# Substitutions in a minibinder against a rubrerythrin domain protein

The binder covers a mostly helical surface of a bacterial rubrerythrin diiron-binding domain-containing protein, where nonpolar side chains lie among charged and polar ones. It is an 84-residue minibinder that meets this surface mainly with its first and third helices.

Target sequence: MAIPFNADEIFEMAEQIERNGGRFYRAAAEKFPAVRELLLRLAEWEDEHEKTFAAMRAELAEGQGDALVFDPDGQAQMYLRAMADGHVFNVDSEPEDKVAGKDTPEAILKFAIGIERDSIAFYVGLKQSVSSEAGRDKVQAIIKEEINHVAILSKELEALA

Starting binder: HGTFRFLKGVVEMAIARWEKYVPDNEDLEDVADELREKIEEIEDFLDEHEGEDSDEVEEEYERLIIELLLIAEEFQDLLEEALQ

Modelled complex:
């Protein structure tokens, strides 16, 4: 069986994306009371996604997890690493620094929409590479929730205009 | 625009799977046409606005990417169902 790239590494990236999202939302909620309740709810939803990816990753450690089999060219792996290096899924700097550079609730919501969009793109690619139906269903559910996050954020941004 | 290039690759791989394994599925053909049209729209947009860095261009780019994501998600759902 060919494993196109390290499945543990990909689920670790997904887990880190959700963890960083939760940290971002909590820091932003502290800085901007006008959108505090919304951002704290988003942070809690990110925590649930982190738990889901952590569980999927733990199953790999027990020898029962999914193998990624649909990336024979390594193209998705290359783009996933490039997105991480390009600070979209930022492993090299603190989410709190992203909040510090934003001066308005509007700027926070615009930035949040961008990171949700990029997370969805990552998970769409991940879902395509997951070999089991159960694993794809879990990723699909998270994709649907992240799309809803974009809608929620967009509506709040319009309300502030 | 790394996110668009990544997503375009994902979409093209999904289209190839449809064409190889379930090419007779009309629902997938219709959504594949939508995917191709949206990709072309984004490519045209990026060509037209090359080098521009205004808030308006960035907001439109984000809208276009979200639209592509929604269509891609629909295509993946239909493809997964058809491959069962």
């Amino acid at each position: 069986m060919a494993i196109p790239f390290n499945a543990d590494e990909i689920f670790e990236m997904a887990e880190q994306i959700e963890r960083n999202g939760g940290r971002f939302y909590r820091a932003a909620a502290e800085k901007f009371p006008a959108v505090r309740e919304l951002l704290l709810r988003l942070a809690e939803w990110e925590d649930e996604h982190e738990k889901t990816f952590a569980a999927m990753r733990a199953e790999l450690a027990e020898g029962q997890g999914d193998a990624l089999v649909f990336d024979p060219d390594g193209q998705a792996q290359m783009y996933l690493r490039a997105m991480a290096d390009g600070h979209v899924f930022n492993v090299d700097s603190e989410p709190e620094d992203k909040v510090a550079g934003k001066d308005t609730p509007e700027a926070i919501l615009k930035f949040a929409i961008g990171i949700e969009r990029d997370s969805i793109a990552f998970y769409v690619g991940l879902k395509q590479s997951v070999s089991s139906e159960a694993g794809r269903d879990k990723v699909q559910a998270i994709i649907k929730e992240e799309i809803n996050h974009v809608a929620i954020l967009s509506k709040e941004l319009e309300a502030l205009a | 625009h790394g996110t668009f290039r990544f997503l375009k690759g994902v979409v093209e791989m999904a289209i190839a799977r449809w064409e190889k394994y379930v090419p007779d599925n009309e629902d997938l053909e219709d959504v594949a046409d939508e995917l191709r049209e949206k990709i072309e729209e984004i490519e045209d947009f990026l060509d037209e606005h090359e080098g521009e860095d205004s808030d308006e261009v960035e907001e439109e780019y984000e809208r276009l990417i979200i639209e592509l994501l929604l269509i891609a998600e629909e295509f993946q759902d239909l493809l997964e169902e058809a491959l069962q």

All structures and outcomes here are computed predictions that no experiment has verified. Each step makes one substitution in the template, meaning the best design so far.

1. Glu73, on the binder's third helix, hydrogen-bonds to the target's Gln140. Does changing glutamate 73 to arginine help, hurt or make no difference? It hurts predicted binding badly, and the variant has no reliable placement on the target. A long, positive side chain may be unwelcome near the target's Lys127 and Lys144.

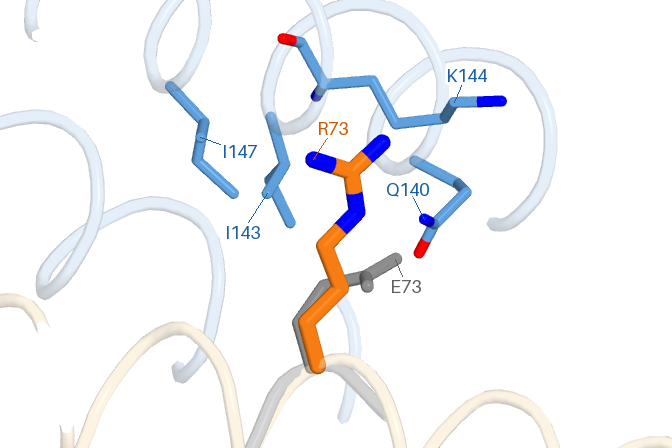
Glutamate 73 to arginine, with the old side chain gray, the new one orange, and target residues Gln140, Ile143, Lys144 and Ile147 blue. Throughout, dashed lines are the polar contacts of just the one model drawn; the text counts only contacts that most of the models share.

2. Val10, on the binder's first helix, rests against the target's Gly125. Is the valine 10 to methionine variant worse at binding than the template? Yes, it is predicted to be far worse, and its position is uncertain. Glycine lets a neighboring helix come close, which probably leaves little room for a longer side chain.

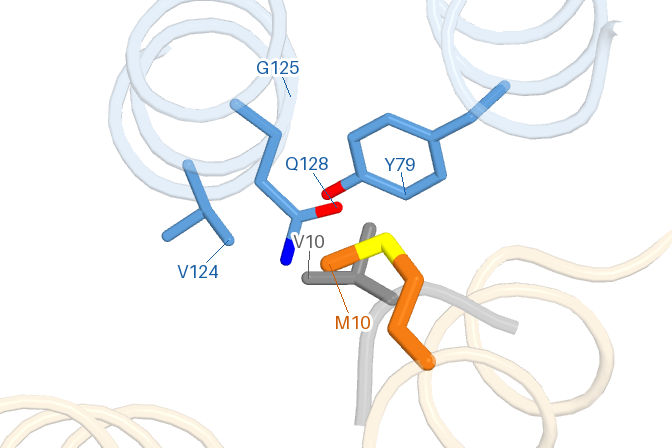
Valine 10 to methionine, beside target residues Tyr79, Val124, Gly125 and Gln128.

3. Late in the third helix, the binder's Glu80 lies against the target's Arg136 and forms a salt bridge with it. Would you keep or drop glutamate 80 to proline? Drop it; predicted binding suffers greatly, and no dependable complex emerges. Proline removes the charge and tends to disrupt helices, and either effect could be responsible.

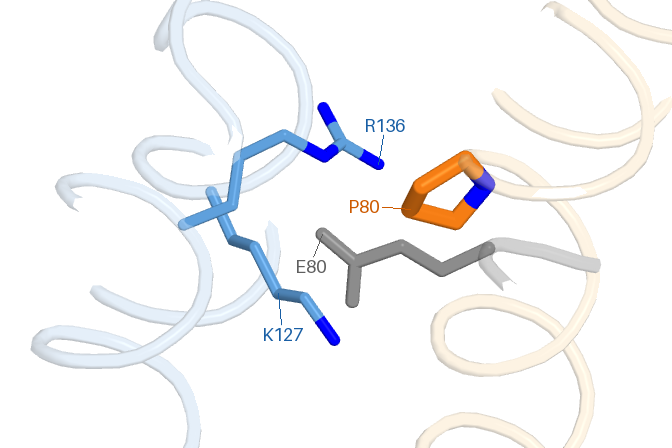
Glutamate 80 to proline, with the target's Lys127 and Arg136.

4. Ile66, on the binder's third helix, touches the target's Arg117 and Val150. Does isoleucine 66 to alanine give a stronger or weaker binder? Much weaker, in the prediction, with no trustworthy contacts to inspect. Alanine is probably too short to cover the surface that isoleucine buries.

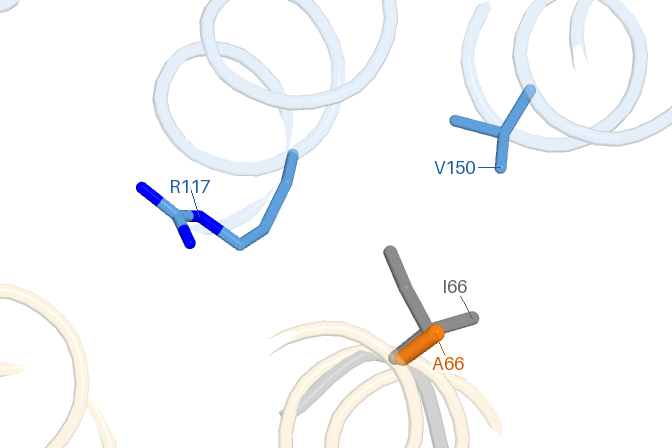
Isoleucine 66 to alanine, with the target's Arg117 and Val150.

5. Near the start of the first helix, the binder's Thr3 hydrogen-bonds to the target's Asp118. How does predicted affinity respond to changing threonine 3 to histidine? It falls sharply, and the binding arrangement becomes unclear. The bulkier ring may be unable to reproduce the bond made by threonine's hydroxyl.

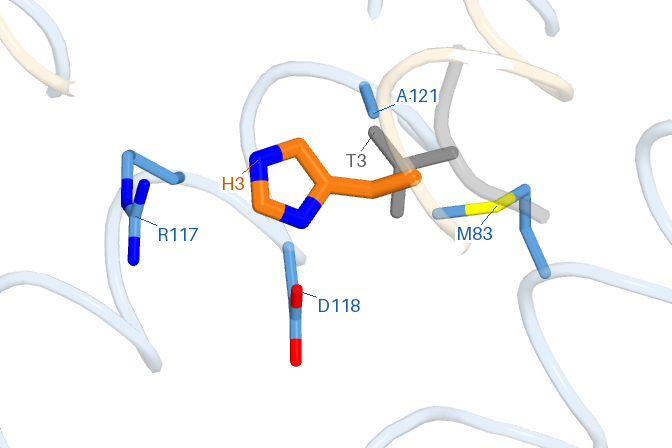
Threonine 3 to histidine, near target residues Met83, Arg117, Asp118 and Ala121.

6. Arg17, on the binder's first helix, only grazes the target's Phe70 and Gln128. Is arginine 17 to valine likely to make the binder stickier? No, it is predicted to be far less sticky, and cannot be placed with confidence. Such faint contacts do not explain the loss, though valine's low preference for helices may contribute.

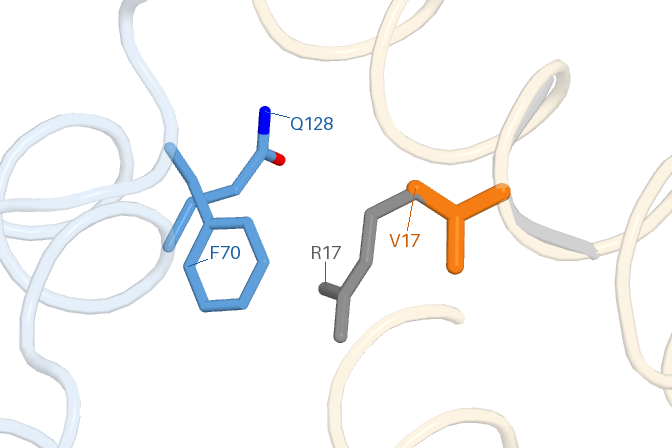
Arginine 17 to valine, with the target's Phe70 and Gln128.

7. The template still has Glu73, hydrogen-bonded to the target's Gln140. Is glutamate 73 to leucine helpful, harmful or neutral? It helps predicted binding, and the variant becomes the template. Leu73 settles against the target's Val124 and Ile143, although the binder's Asp77 loses its own hydrogen bond to Gln140. This patch seems to reward a medium-sized nonpolar side chain over either charge.

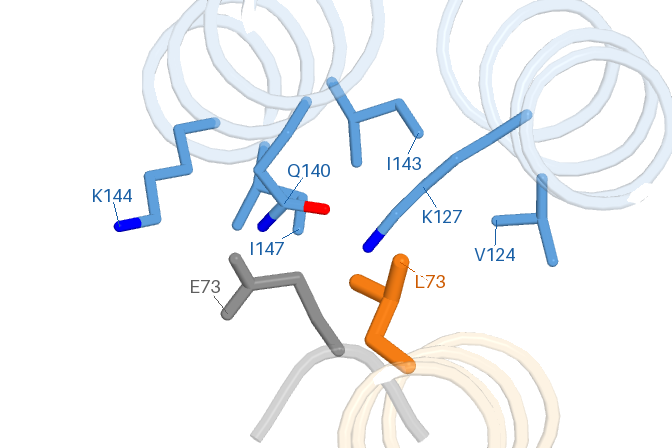
Glutamate 73 to leucine, among target residues Val124, Lys127, Gln140 and Ile143.

8. In the new template, Val10 touches the target's Gly125 and has a backbone hydrogen bond with its Gln128. Does valine 10 to asparagine make binding worse? Yes, far worse by prediction, leaving the complex poorly defined. Asparagine is near valine in size but polar, so this result and the methionine one suggest a need for something both compact and nonpolar.

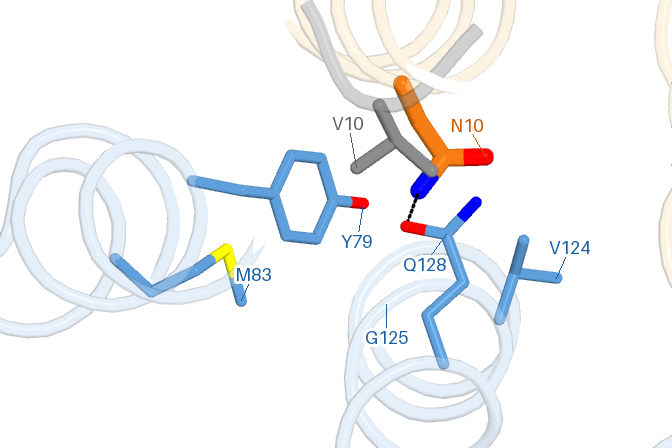
Valine 10 to asparagine, near target residues Tyr79, Val124, Gly125 and Gln128.

9. The binder's Leu73 contacts the target's Val124 and Ile143. Is leucine 73 to tryptophan one to keep or to drop? Drop it; modelled binding suffers severely, with no convincing fit to the target. Nonpolar character alone is apparently not enough, and tryptophan, like arginine, may be too large here.

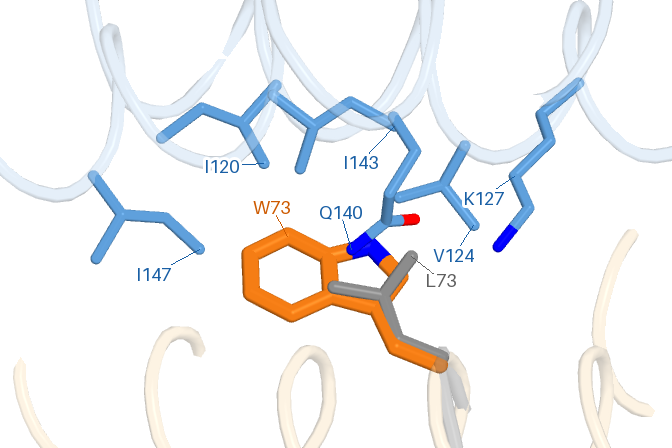
Leucine 73 to tryptophan, among target residues Ile120, Val124, Ile143 and Ile147.

10. Glu62, on the binder's third helix, lies against the target's Ile113 and Arg117, forming a salt bridge with the arginine. Is the glutamate 62 to tyrosine variant stronger or weaker than the template? Its computed binding is much weaker, and its placement is unreliable. The charge is gone, but the trouble could instead be a rigid ring crowding Arg117.

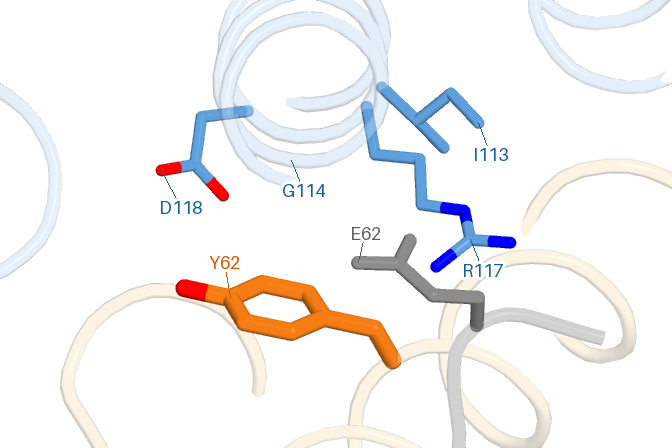
Glutamate 62 to tyrosine, beside target residues Ile113, Gly114, Arg117 and Asp118.

11. Midway along the third helix, the binder's Leu69 touches the target's Ile120, Ala121 and Val124. What does leucine 69 to isoleucine do to predicted affinity? It rises greatly, and the substitution joins Leu73 in the template. Ile69 keeps only Ile120, and the binder's Leu73 loses touch with Val124. Elsewhere, the binder's Phe6, Leu7 and Tyr61 gain contacts with the target's Gly125, Val124 and Arg117, respectively. Moving the side chain's branch nearer the backbone may let both helices seat better.

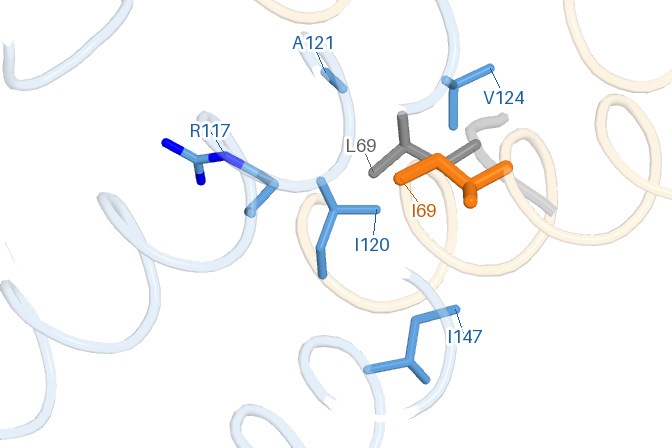
Leucine 69 to isoleucine, among target residues Arg117, Ile120, Ala121 and Val124.

12. Ala14, on the binder's first helix, just brushes the target's Gln128. Should alanine 14 to threonine make the binder stickier? No, it is expected to be less sticky. Thr14 gains a hydrogen bond to Gln128, but the binder's Val10 and Gln76 lose theirs, and Gln76 also parts from the target's Lys127. The new bond appears to cost more than it brings.

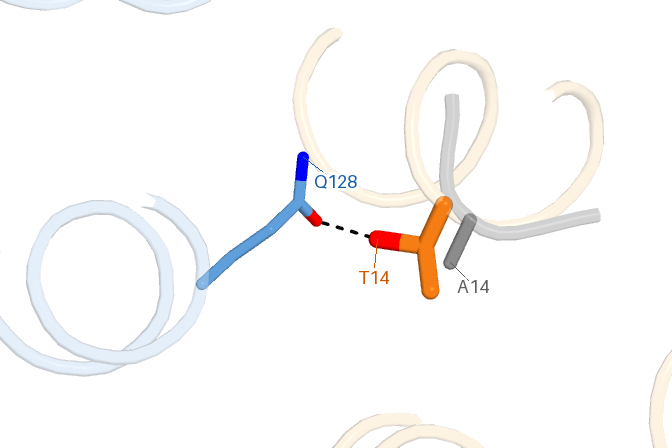
Alanine 14 to threonine, with the target's Gln128.

13. The binder's Glu62 still touches the target's Ile113 and pairs with its Arg117. How would you rate glutamate 62 to threonine? It helps predicted binding and enters the template. Thr62 lies against Arg117 and hydrogen-bonds to it, while the binder's Phe6, Val10 and Met13 all gain contact with the target's Met78. This salt bridge thus seems dispensable, and a small polar residue may allow a close approach that tyrosine blocks.

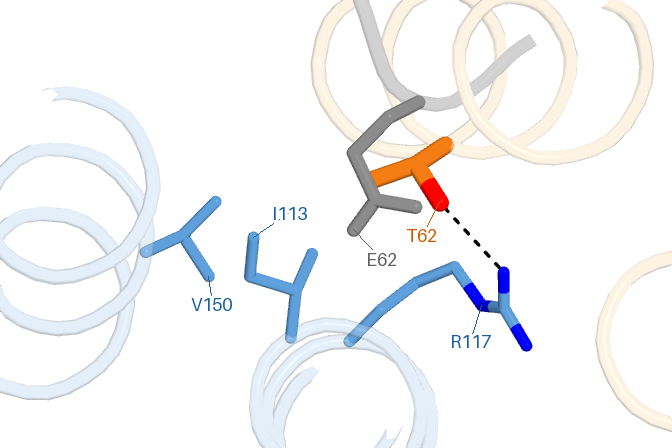
Glutamate 62 to threonine, near target residues Ile113, Arg117 and Val150.

14. Met13, on the binder's first helix, lies across the target's Gly74, Gln75 and Met78. Is the methionine 13 to phenylalanine variant worse at binding? No, the predictions are comparable, and the template keeps methionine. The ring retains Gln75 and trades the other contacts for the target's Gln128, apparently an even exchange.

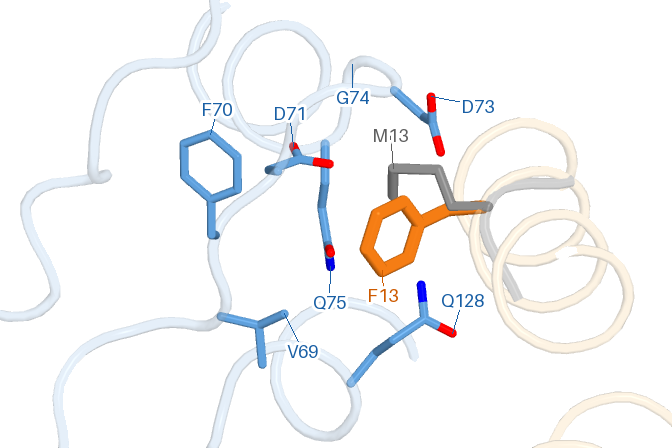
Methionine 13 to phenylalanine, near target residues Phe70, Gly74, Gln75 and Gln128.

15. Phe6, on the binder's first helix, nestles among the target's Met78, Tyr79, Ala82, Phe89, Ala121, Phe122 and Gly125. Would you keep or drop phenylalanine 6 to tyrosine? Either would do; predicted binding hardly shifts, so the template stays. Tyr6 touches the target's Met83, Ala121 and Phe122 and hydrogen-bonds to the backbone of Phe122 and Gly125. The binder's Ile69 reaches Ala121 and its Gln76 bonds to the target's Lys127, but its Val10 and Met13 lose Met78. Gains and losses probably cancel.

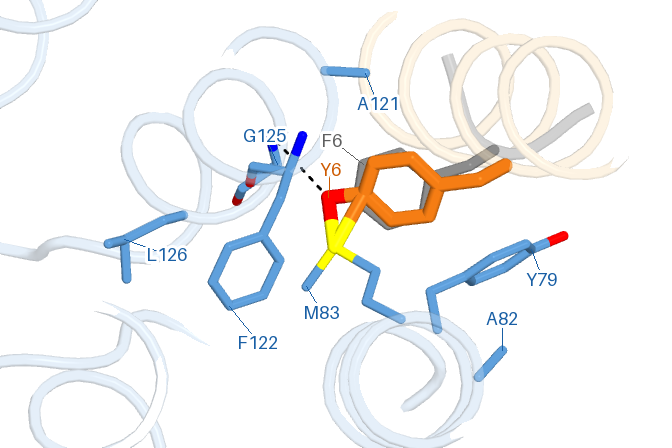
Phenylalanine 6 to tyrosine, among target residues Tyr79, Met83, Ala121, Phe122 and Gly125.

The best design carries glutamate 73 to leucine, leucine 69 to isoleucine and glutamate 62 to threonine. It is predicted to bind far better than the start, with a confidently modelled interface.

Final binder: HGTFRFLKGVVEMAIARWEKYVPDNEDLEDVADELREKIEEIEDFLDEHEGEDSDEVEEEYTRLIIELILIALEFQDLLEEALQ

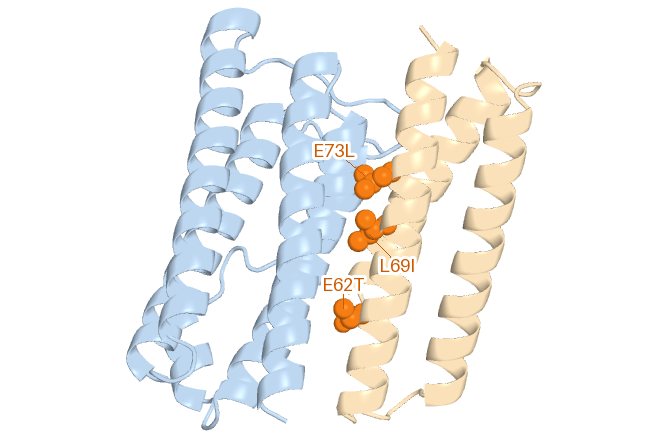
The final complex, with the target pale blue, the binder pale orange and the substituted side chains Thr62, Ile69 and Leu73 as orange spheres.

Against this target, the predictions favor a closely fitted nonpolar center. On the binder, that means an aromatic ring at position 6, compact valine at 10 facing the target's Gly125, and isoleucine at 69 and leucine at 73 covering the target's Ile120, Val124 and Ile143. Position 13 accepts methionine or phenylalanine.

Around that center, they favor threonines at binder positions 3 and 62, bonded to the target's Asp118 and Arg117, and retain glutamine at 76 for its Gln128 and acidic residues at 77 and 80 for its Lys127 and Arg136. They disfavor large side chains at 3, 10, 62 and 73, asparagine at 10, proline at 80, and a threonine at 14 that competes for Gln128. They also favor leaving the binder's Arg17 and Ile66 in place, although neither is prominent in the final interface.